The surface addressed here, on a ribosomal protein L7Ae family protein from Candidatus Dojkabacteria, posed a mixed chemical problem. An exposed strand offered backbone hydrogen bonds, one neighbouring helix placed acidic side chains beside an aromatic ring, and another presented aliphatic side chains. A 91-residue minibinder had to accommodate all three. All structures and effects described here were predicted by computer, and none was confirmed by experiment.

Target sequence: MSETKTKENNKHVPMRTCIVMHKKLPKSELLRIVKTEDGKVSVDLKGKLKGRGANIIPEVAVFEQAIKKGMFERALKLGHKFSPAEVESLKEEFLDALEERKFRPKNKPVSIRVDKEDLEKIQS

Starting binder sequence: SSRMLFLIKSDDPEEVYRRVMAELHAELREARRRGMSDKALILAAMIKIMERLREEGVIGVNVRQETPDGSRMTMLVQFKDGRAIEYHFTA

Structure prediction before any mutation:
């Protein structure tokens, strides 16, 4: 069981804090909400969006508490409250992200590009 | 901005096939009705790819629209044997 010593060398797991529950968890266990440069607030499922971010535990009750208590507005420094339309849009993104997170391949997918030329061949 | 069109997963590959094809045909009808020709071209290609994959044990499909006009889309396919293929379409 000498290989179990590798667990001590895995201290490089990135950690983030849930803004609602104030728990520090691995980044992979949290969902990032981002205010992008254009001021729009979006779910950052792939970790690729640039901007000020806030992390939450990916549960509906946690999301609803953040909305109800204005926690995103404070954490992202919005300077205004979400409109009802913005809340609904963000909630839809959040629910889709929860579903998509459950749908994870065990291994990295093989990527196949299908460009316009390929599309025309498929149609023939 | 990117959005999920549908996500279907089941242990029964024939159930996945039927449900995915129903979703693809519904999306194709709507894309044609709205004049979204690039999106329609991609959706038609997805249908043909799914027909080729019918016997390969597909147990999960996730389709995303990556651009508002549907000219870039992705289809992630998961197989019973653990393989996954991600198709990136550009019209």
């Amino acid at each position: 069981m000498s290989e179990t010593k590798t667990k001590e060398n895995n201290k490089h797991v990135p950690m983030r804090t849930c803004i609602v529950m104030h728990k520090k968890l691995p980044k992979s266990e949290l969902l990032r909400i981002v205010k992008t440069e254009d001021g729009k607030v979006s779910v950052d499922l792939k970790g690729k969006l640039k901007g000020r971010g806030a992390n939450i535990i990916p549960e509906v009750a946690v999301f609803e508490q953040a909305i109800k208590k204005g926690m995103f507005e404070r954490a992202l420094k919005l300077g205004h409250k979400f409109s009802p339309a913005e809340v609904e849009s963000l909630k839809e993104e959040f629910l889709d992200a929860l579903e998509e997170r459950k749908f994870r391949p065990k291994n990295k997918p093989v990527s196949i590009r299908v460009d316009k030329e390929d599309l025309e061949k498929i149609q023939s | 901005s990117s959005r999920m069109l549908f996500l279907i997963k089941s242990d029964d590959p024939e159930e996945v096939y039927r449900r995915v094809m129903a979703e693809l045909h519904a999306e194709l009808r709507e894309a044609r009705r709205r004049g979204m020709s690039d999106k329609a071209l991609i959706l038609a290609a997805m249908i043909k790819i799914m027909e080729r994959l019918r016997e390969e044990g597909v147990i999960g499909v996730n389709v995303r629209q990556e651009t508002p006009d549907g000219s870039r889309m992705t289809m992630l396919v998961q197989f019973k044997d653990g393989r996954a293929i991600e198709y990136h379409f550009t019209a």

In the starting model, binder strand 4 paired with the target backbone from V110 to K116. Strands 1 to 3 faced target D96, E99, E100, F103 and the adjoining loop, while helix 2 met target L119, I122 and Q123. Each step made replacements in the template, the best binder up to that point, and was compared with it.

## Step 1: position 78

Q78R replaced a strand 3 glutamine that rested against target F103 and P105. The predicted affinity was far lower, and the starting design remained the template. The model could not place the variant reliably, so there were no contacts to explain the loss.

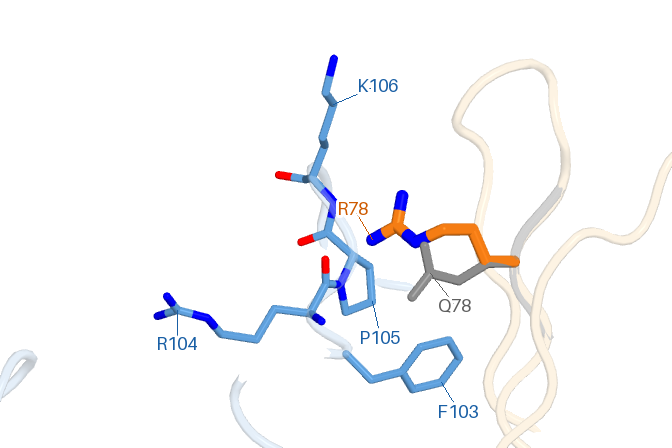
Q78R near target F103, R104, P105 and K106, with the variant laid onto the earlier pose and the old side chain in gray, the new in orange and target residues in blue. The close-ups each come from a single predicted structure, whose polar contacts are dashed; a bond that most other predictions lack is treated as absent in the text.

## Step 2: positions 52, 78 and 84

In R52H+Q78L+A84P, binder R52 had grazed target I122, Q78 had touched F103 and P105, and A84 had lain against P105 and P109 while pairing with the V110 backbone. Predicted affinity was essentially unchanged, and the set was not kept. H52 made no lasting contact, L78 and P84 preserved their predecessors' contacts, and binder R83 reached target K108 and V110. Compact nonpolar residues appeared tolerable beside the target's prolines.

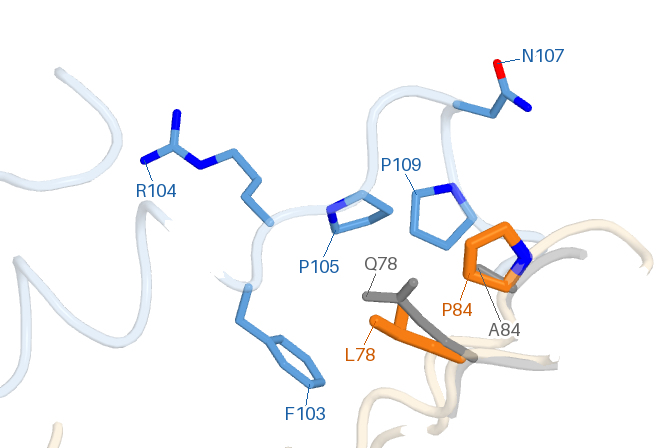
A84P and Q78L beside target F103, R104, P105, N107 and P109.

## Step 3: position 25

H25N altered a helix 1 residue with no stable target contact. It was expected neither to help nor to hurt, and the template stood. N25 also stayed clear of the target. Binder Q78 gained a hydrogen bond to the target F103 backbone, which evidently was not enough to change the result.

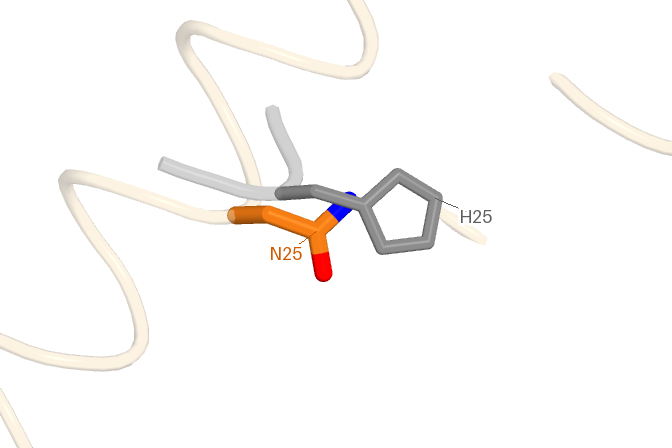
H25N, with no target residue close enough to be drawn.

## Step 4: positions 45, 62 and 88

A45L+N62Y+H88L involved three elements of the binder. A45 had touched target I122, N62 had hydrogen-bonded to E100 and contacted F103, and H88 had paired with the I112 and V114 backbone. The combination was predicted to weaken binding and was dropped. L45 added contact with target L119, Y62 with E100 and L88 with R113, but binder L41 lost L119 and L76 lost P105. The larger residues may have displaced their neighbours, though no single replacement could be blamed.

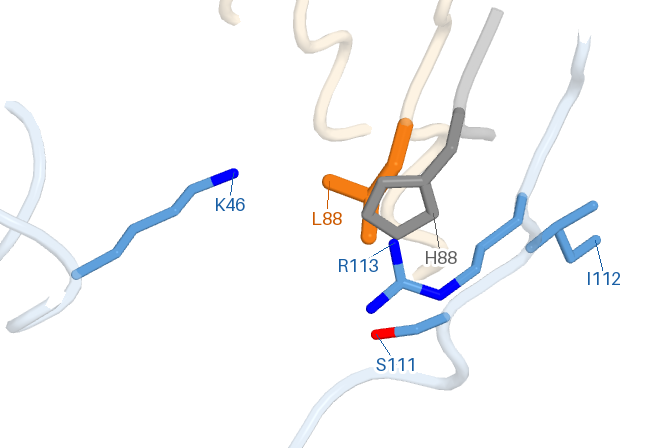
H88L with target K46, S111, I112 and R113.

## Step 5: position 62

N62F removed the strand 2 amide that bonded to target E100 and touched F103. Predicted affinity stayed about level, leaving the template in place. F62 lay against both residues without the hydrogen bond. Binder E86 gained a salt bridge to target R104 and Q78 bonded to the F103 backbone, while L76 and Q78 left P105. These gains and losses may have cancelled.

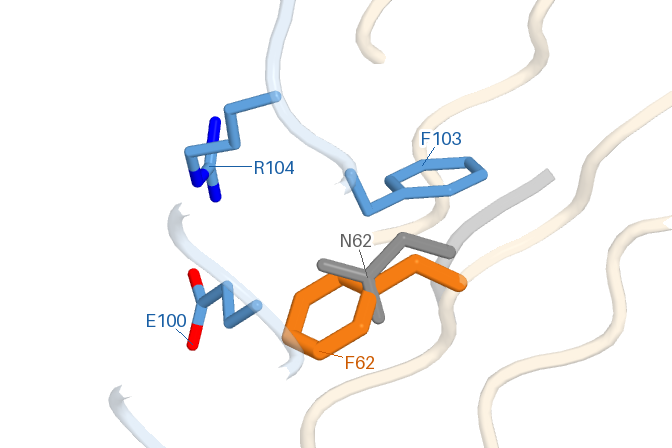
N62F beside target E100, F103 and R104.

## Step 6: position 41

L41V shortened a helix 2 side chain that contacted target L119 and Q123. No appreciable change in binding was predicted, and leucine was retained. V41 still touched L119 and met Q123 through a backbone hydrogen bond, suggesting that a smaller aliphatic group sufficed here.

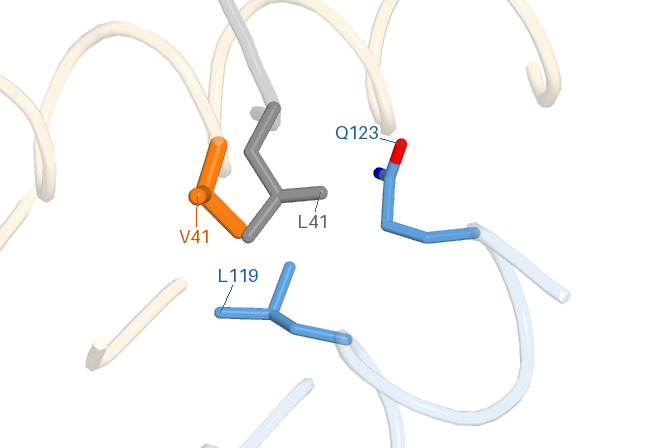
L41V with target L119 and Q123.

## Step 7: positions 45, 48 and 85

Before A45G+K48I+I85T, binder A45 and K48 had both rested on target I122, and I85 on I112. The set was expected to hurt badly and was discarded. No dependable pose emerged. Glycine and threonine would reduce nonpolar cover of the target's isoleucines, and glycine can destabilize a helix, but the individual effects were not separated.

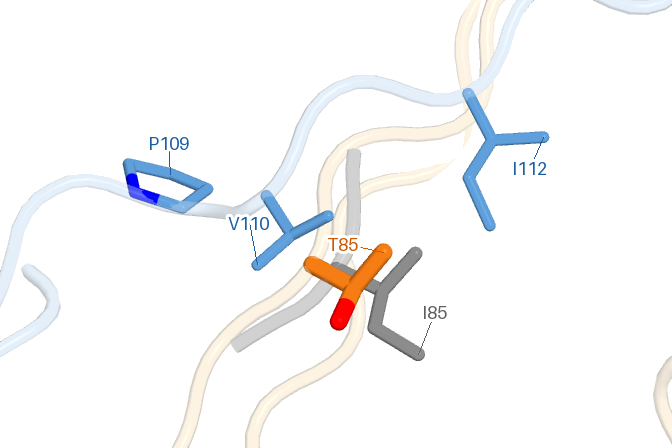
I85T near target P109, V110 and I112, with the variant laid onto the earlier pose.

## Step 8: position 78

Q78Y put an aromatic ring in place of the glutamine touching target F103 and P105. Predicted affinity was lower, so the template did not change. Y78 contacted F103, R104 and P105 and bonded to the F103 backbone, but binder L76 lost both F103 and P105. The rigid ring probably gained its contacts at its neighbour's expense.

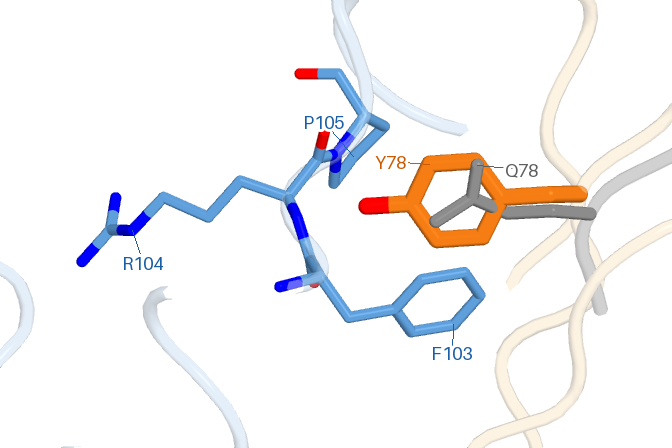
Q78Y against target F103, R104 and P105.

## Step 9: position 62

N62M again replaced the asparagine in contact with target E100 and F103. It was predicted to strengthen binding, and this variant became the template. M62 lay along both residues, binder E86 formed a salt bridge with target R104, and Q78 bonded to the F103 backbone. N62F had produced the same contact changes, so these alone did not explain the gain. A flexible, unbranched chain may have fitted better than a ring.

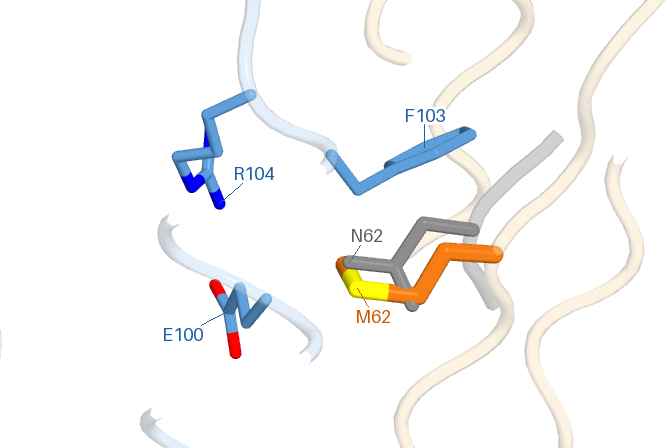
N62M beside target E100, F103 and R104.

## Step 10: positions 60, 86 and 89

G60Q+E86Q+F89Q introduced three glutamines. Binder G60 had only brushed target F103, E86 had paired with the target strand and formed the salt bridge to R104, and F89 had covered V114 and L119. Predicted affinity fell steeply, and the M62 template remained. The variant could not be positioned with confidence. Losing the charge pair or the aromatic cover could each have contributed, as could added bulk at position 60.

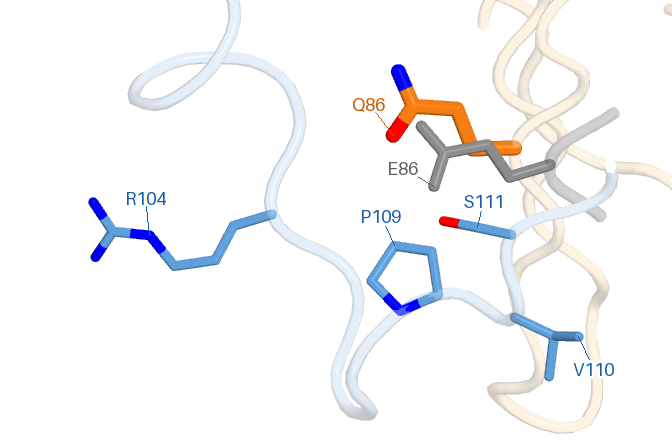
E86Q with target R104, P109, V110 and S111.

## Step 11: positions 62, 88 and 90

In M62R+H88F+T90Q, binder M62 had contacted target E100 and F103, H88 had hydrogen-bonded to S111, and both H88 and T90 had paired with the target backbone between I112 and K116. The set was expected to help, and all three replacements entered the template. R62 kept methionine's contacts and added a salt bridge to E100, despite lying near the positively charged target R104. F88 rested on S111, strand pairing persisted, and binder R64 gained a salt bridge to target D96. Better charge matching with the acidic helix was a plausible cause, although no replacement was isolated.

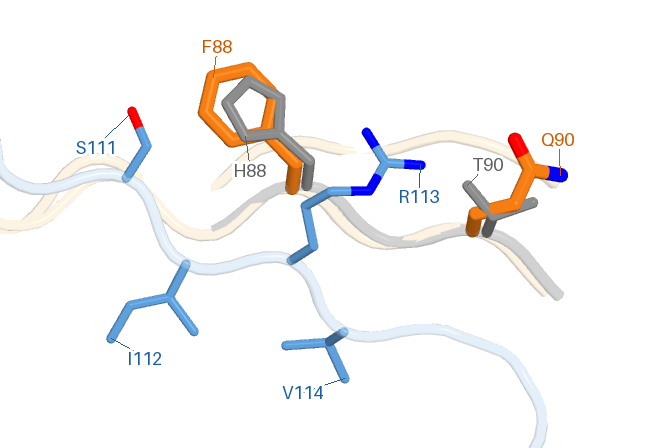
H88F and T90Q along target S111, I112, R113 and V114.

## Step 12: positions 56, 78 and 90

E56Q+Q78N+Q90T changed a binder loop residue with no steady contact, the glutamine bonded to target F103, and the residue paired with V114 and K116. Predicted affinity barely moved, and the set was not adopted. N78 and T90 reproduced the earlier contacts and Q56 made none, although binder R64 lost target D96 and F89 lost L119. Position 90 bonded through its backbone, which probably explained why either side chain served.

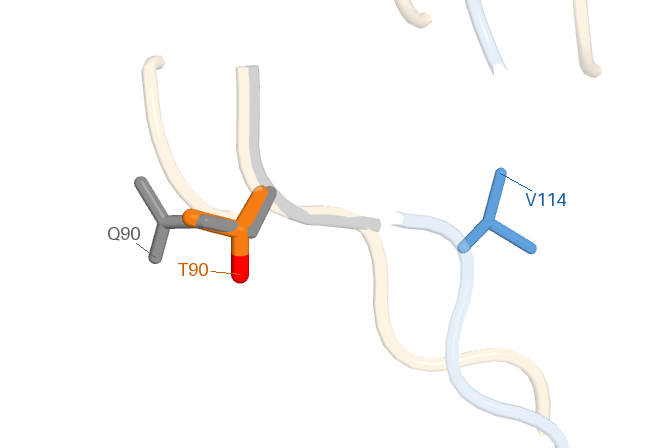
Q90T beside target V114.

## Step 13: positions 41, 64 and 66

L41V+R64P+E66A combined the valine from step 6, where leucine touched target L119 and Q123, with replacements of two charged residues. Binder R64 had formed salt bridges with target D96 and E100, and E66 with target K46. Binding was predicted to weaken greatly, and the template was kept. The pose shifted, and neither P64 nor A66 held a contact. Since L41V alone had been neutral on the starting design, the lost charge pairs or a proline distorting strand 2 were the likelier causes.

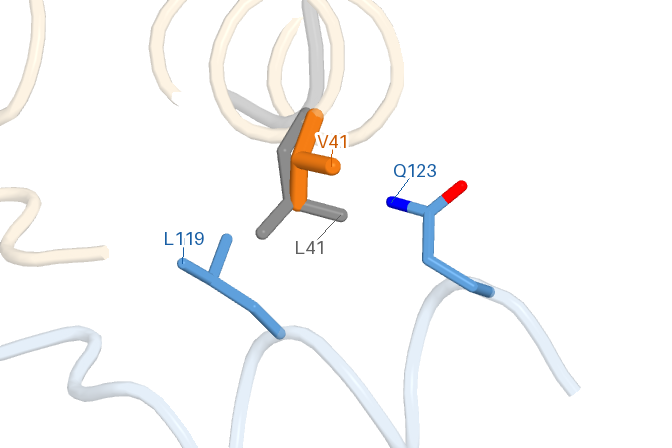
L41V near target L119 and Q123.

## Step 14: position 84

A84I enlarged a strand 4 residue that touched target P109 and paired with V110. This single replacement was expected to hurt severely and was not carried forward. I84 kept those contacts and reached P105, but binder L76 lost target R104 and P109. Proline had been tolerated within step 2, so the space apparently admitted compact residues better than a bulky, branched one.

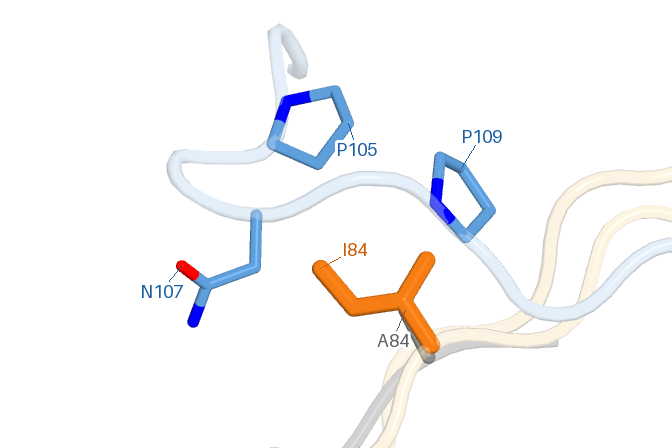
A84I with target P105, N107 and P109.

## Step 15: positions 3, 62 and 86

R3E+R62H+E86K changed three binder charges. R3 had lain just within reach of target D96, while R62 and E86 had formed salt bridges with E100 and R104, respectively. The predicted affinity was much lower, and the template was unchanged. Both bridges disappeared, as did that between binder R64 and target D96, although H62 still touched E100 and F103 and K86 kept its backbone pairing. Poorer charge matching was the likely reason.

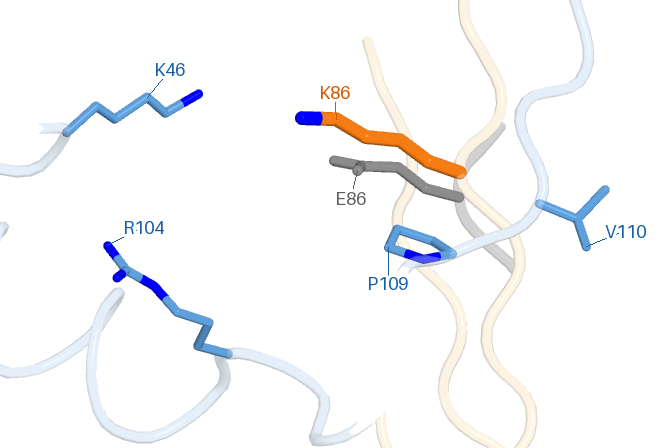
E86K with target K46, R104, P109 and V110.

## Step 16: position 48

K48V replaced the helix 2 lysine lying against target I122. It was predicted to weaken binding sharply, so lysine stayed. V48 still touched I122, while the distant salt bridge between binder E66 and target K46 was lost. The local contacts did not account for so large an effect. Valine, like the isoleucine in step 7, branches close to the backbone and may have suited the helix poorly.

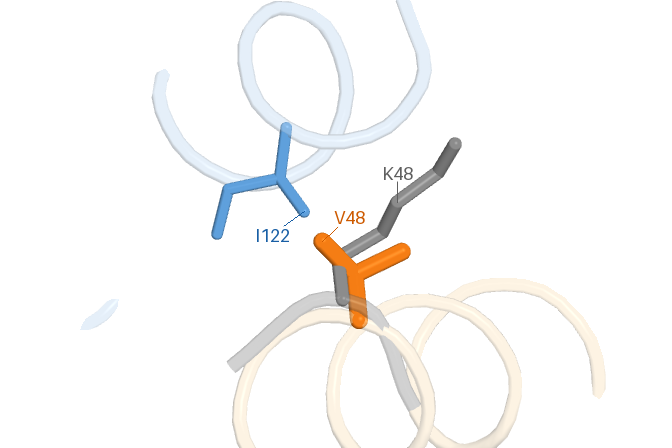
K48V against target I122.

## Step 17: positions 62, 64 and 66

R62Q+R64Y+E66K replaced the binder arginines paired with target E100 and D96, and the glutamate paired with target K46. Predicted affinity dropped far below that of the template, which was retained. Q62 and Y64 hydrogen-bonded to E100, Y64 also engaged K46, and K66 made no stable contact. Neutral hydrogen bonds apparently could not substitute for the salt bridges, and K66 may have been repelled by target K46.

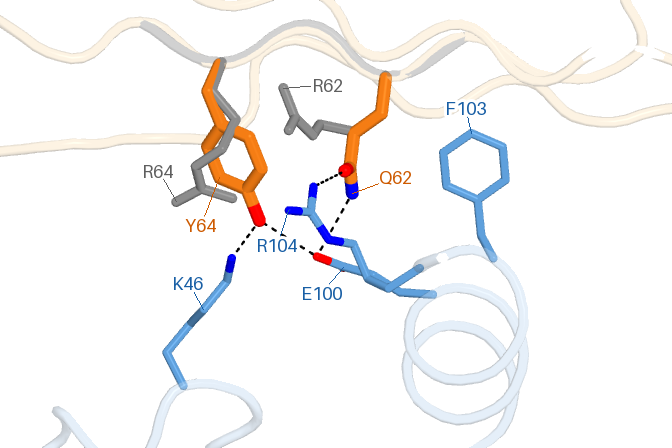
R62Q and R64Y with target K46, E100, F103 and R104, the old binder laid onto the new pose.

## Step 18: positions 3, 45 and 64

For R3H+A45Q+R64K, the original residues were binder R3 at the margin of target D96, A45 against I122, and R64 bridging D96 and E100. The set was expected to hurt considerably and was set aside. No trustworthy pose was obtained, leaving the cause open. Glutamine might have crowded I122, or lysine might have failed to span both acids.

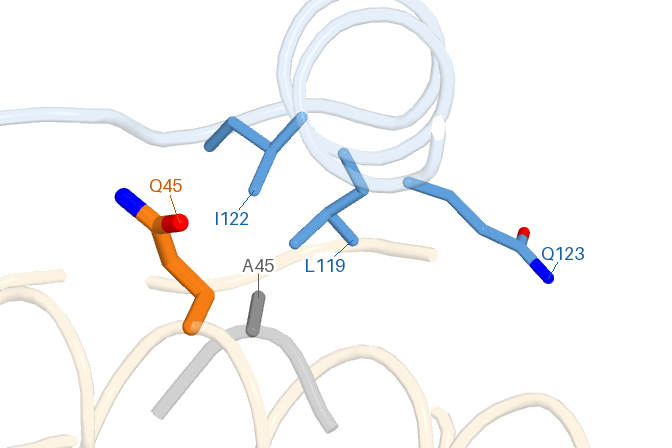
A45Q near target L119, I122 and Q123.

## Step 19: position 78

Q78R repeated the replacement of step 1 on the current template, where the glutamine touched target F103 and bonded to its backbone. Predicted affinity was higher, and the variant became the template. R78 kept both interactions and added contact with P105, while binder K9 lost F103. The template differed from that of step 1 only at positions 62, 88 and 90, so those replacements presumably supported a pose that could accommodate the longer side chain.

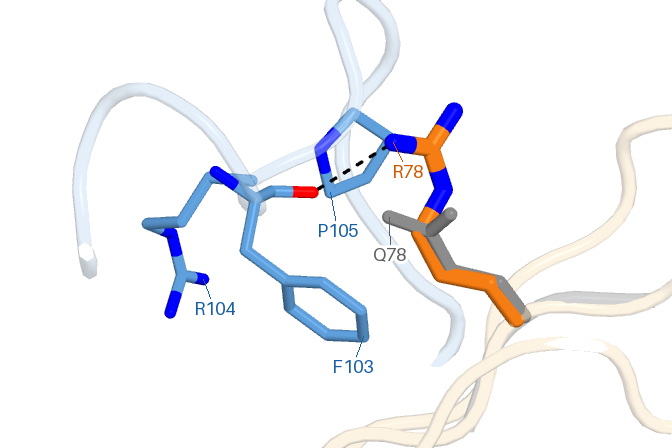
Q78R with target F103, R104 and P105.

## The resulting design

The best design was that of step 19, which carried N62R+Q78R+H88F+T90Q relative to the start. Its predicted affinity was far higher than the starting binder's, and its interface was modelled with confidence.

Final binder sequence: SSRMLFLIKSDDPEEVYRRVMAELHAELREARRRGMSDKALILAAMIKIMERLREEGVIGVRVRQETPDGSRMTMLVRFKDGRAIEYFFQA

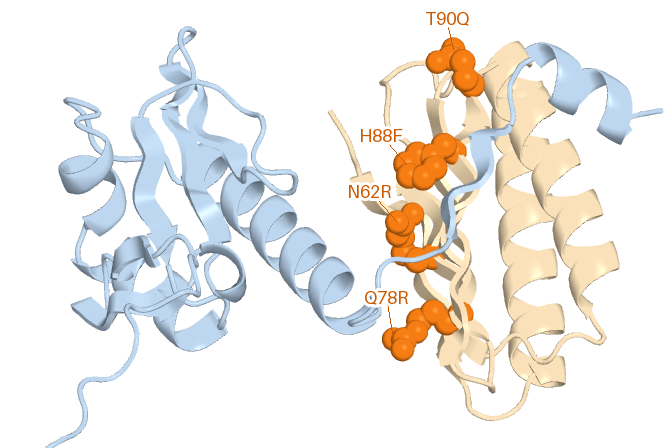
The final complex, with the target in pale blue, the binder in pale orange and the side chains that differ from the start as orange spheres.

## What the predictions favored

The predictions favored an edge strand, binder positions 84 to 90, paired with the target backbone from V110 to K116. Along it, the best design had a compact residue at 84, hydrophobic I85 and Y87 over target I112, F88 on S111, and F89 over V114 and L119. Position 90 accepted threonine or glutamine. On helix 2, an aliphatic residue at 41, alanine at 45 and lysine at 48 suited target L119 and I122.

The favored charge pattern placed binder arginines at 62 and 64 against target E100 and D96, and glutamates at 66 and 86 against target K46 and R104, although the evidence came from combined replacements. Around target F103, the best-performing residues were long and flexible: methionine or arginine at binder 62 and, only on the later template, arginine at 78.

The predictions argued against isoleucine at 84, valine at 48 and tyrosine at 78, and against sets that removed the charge pairs or made the hydrophobic face of strand 4 polar. Extra contacts at one position were no guide to predicted affinity when neighbouring residues lost theirs.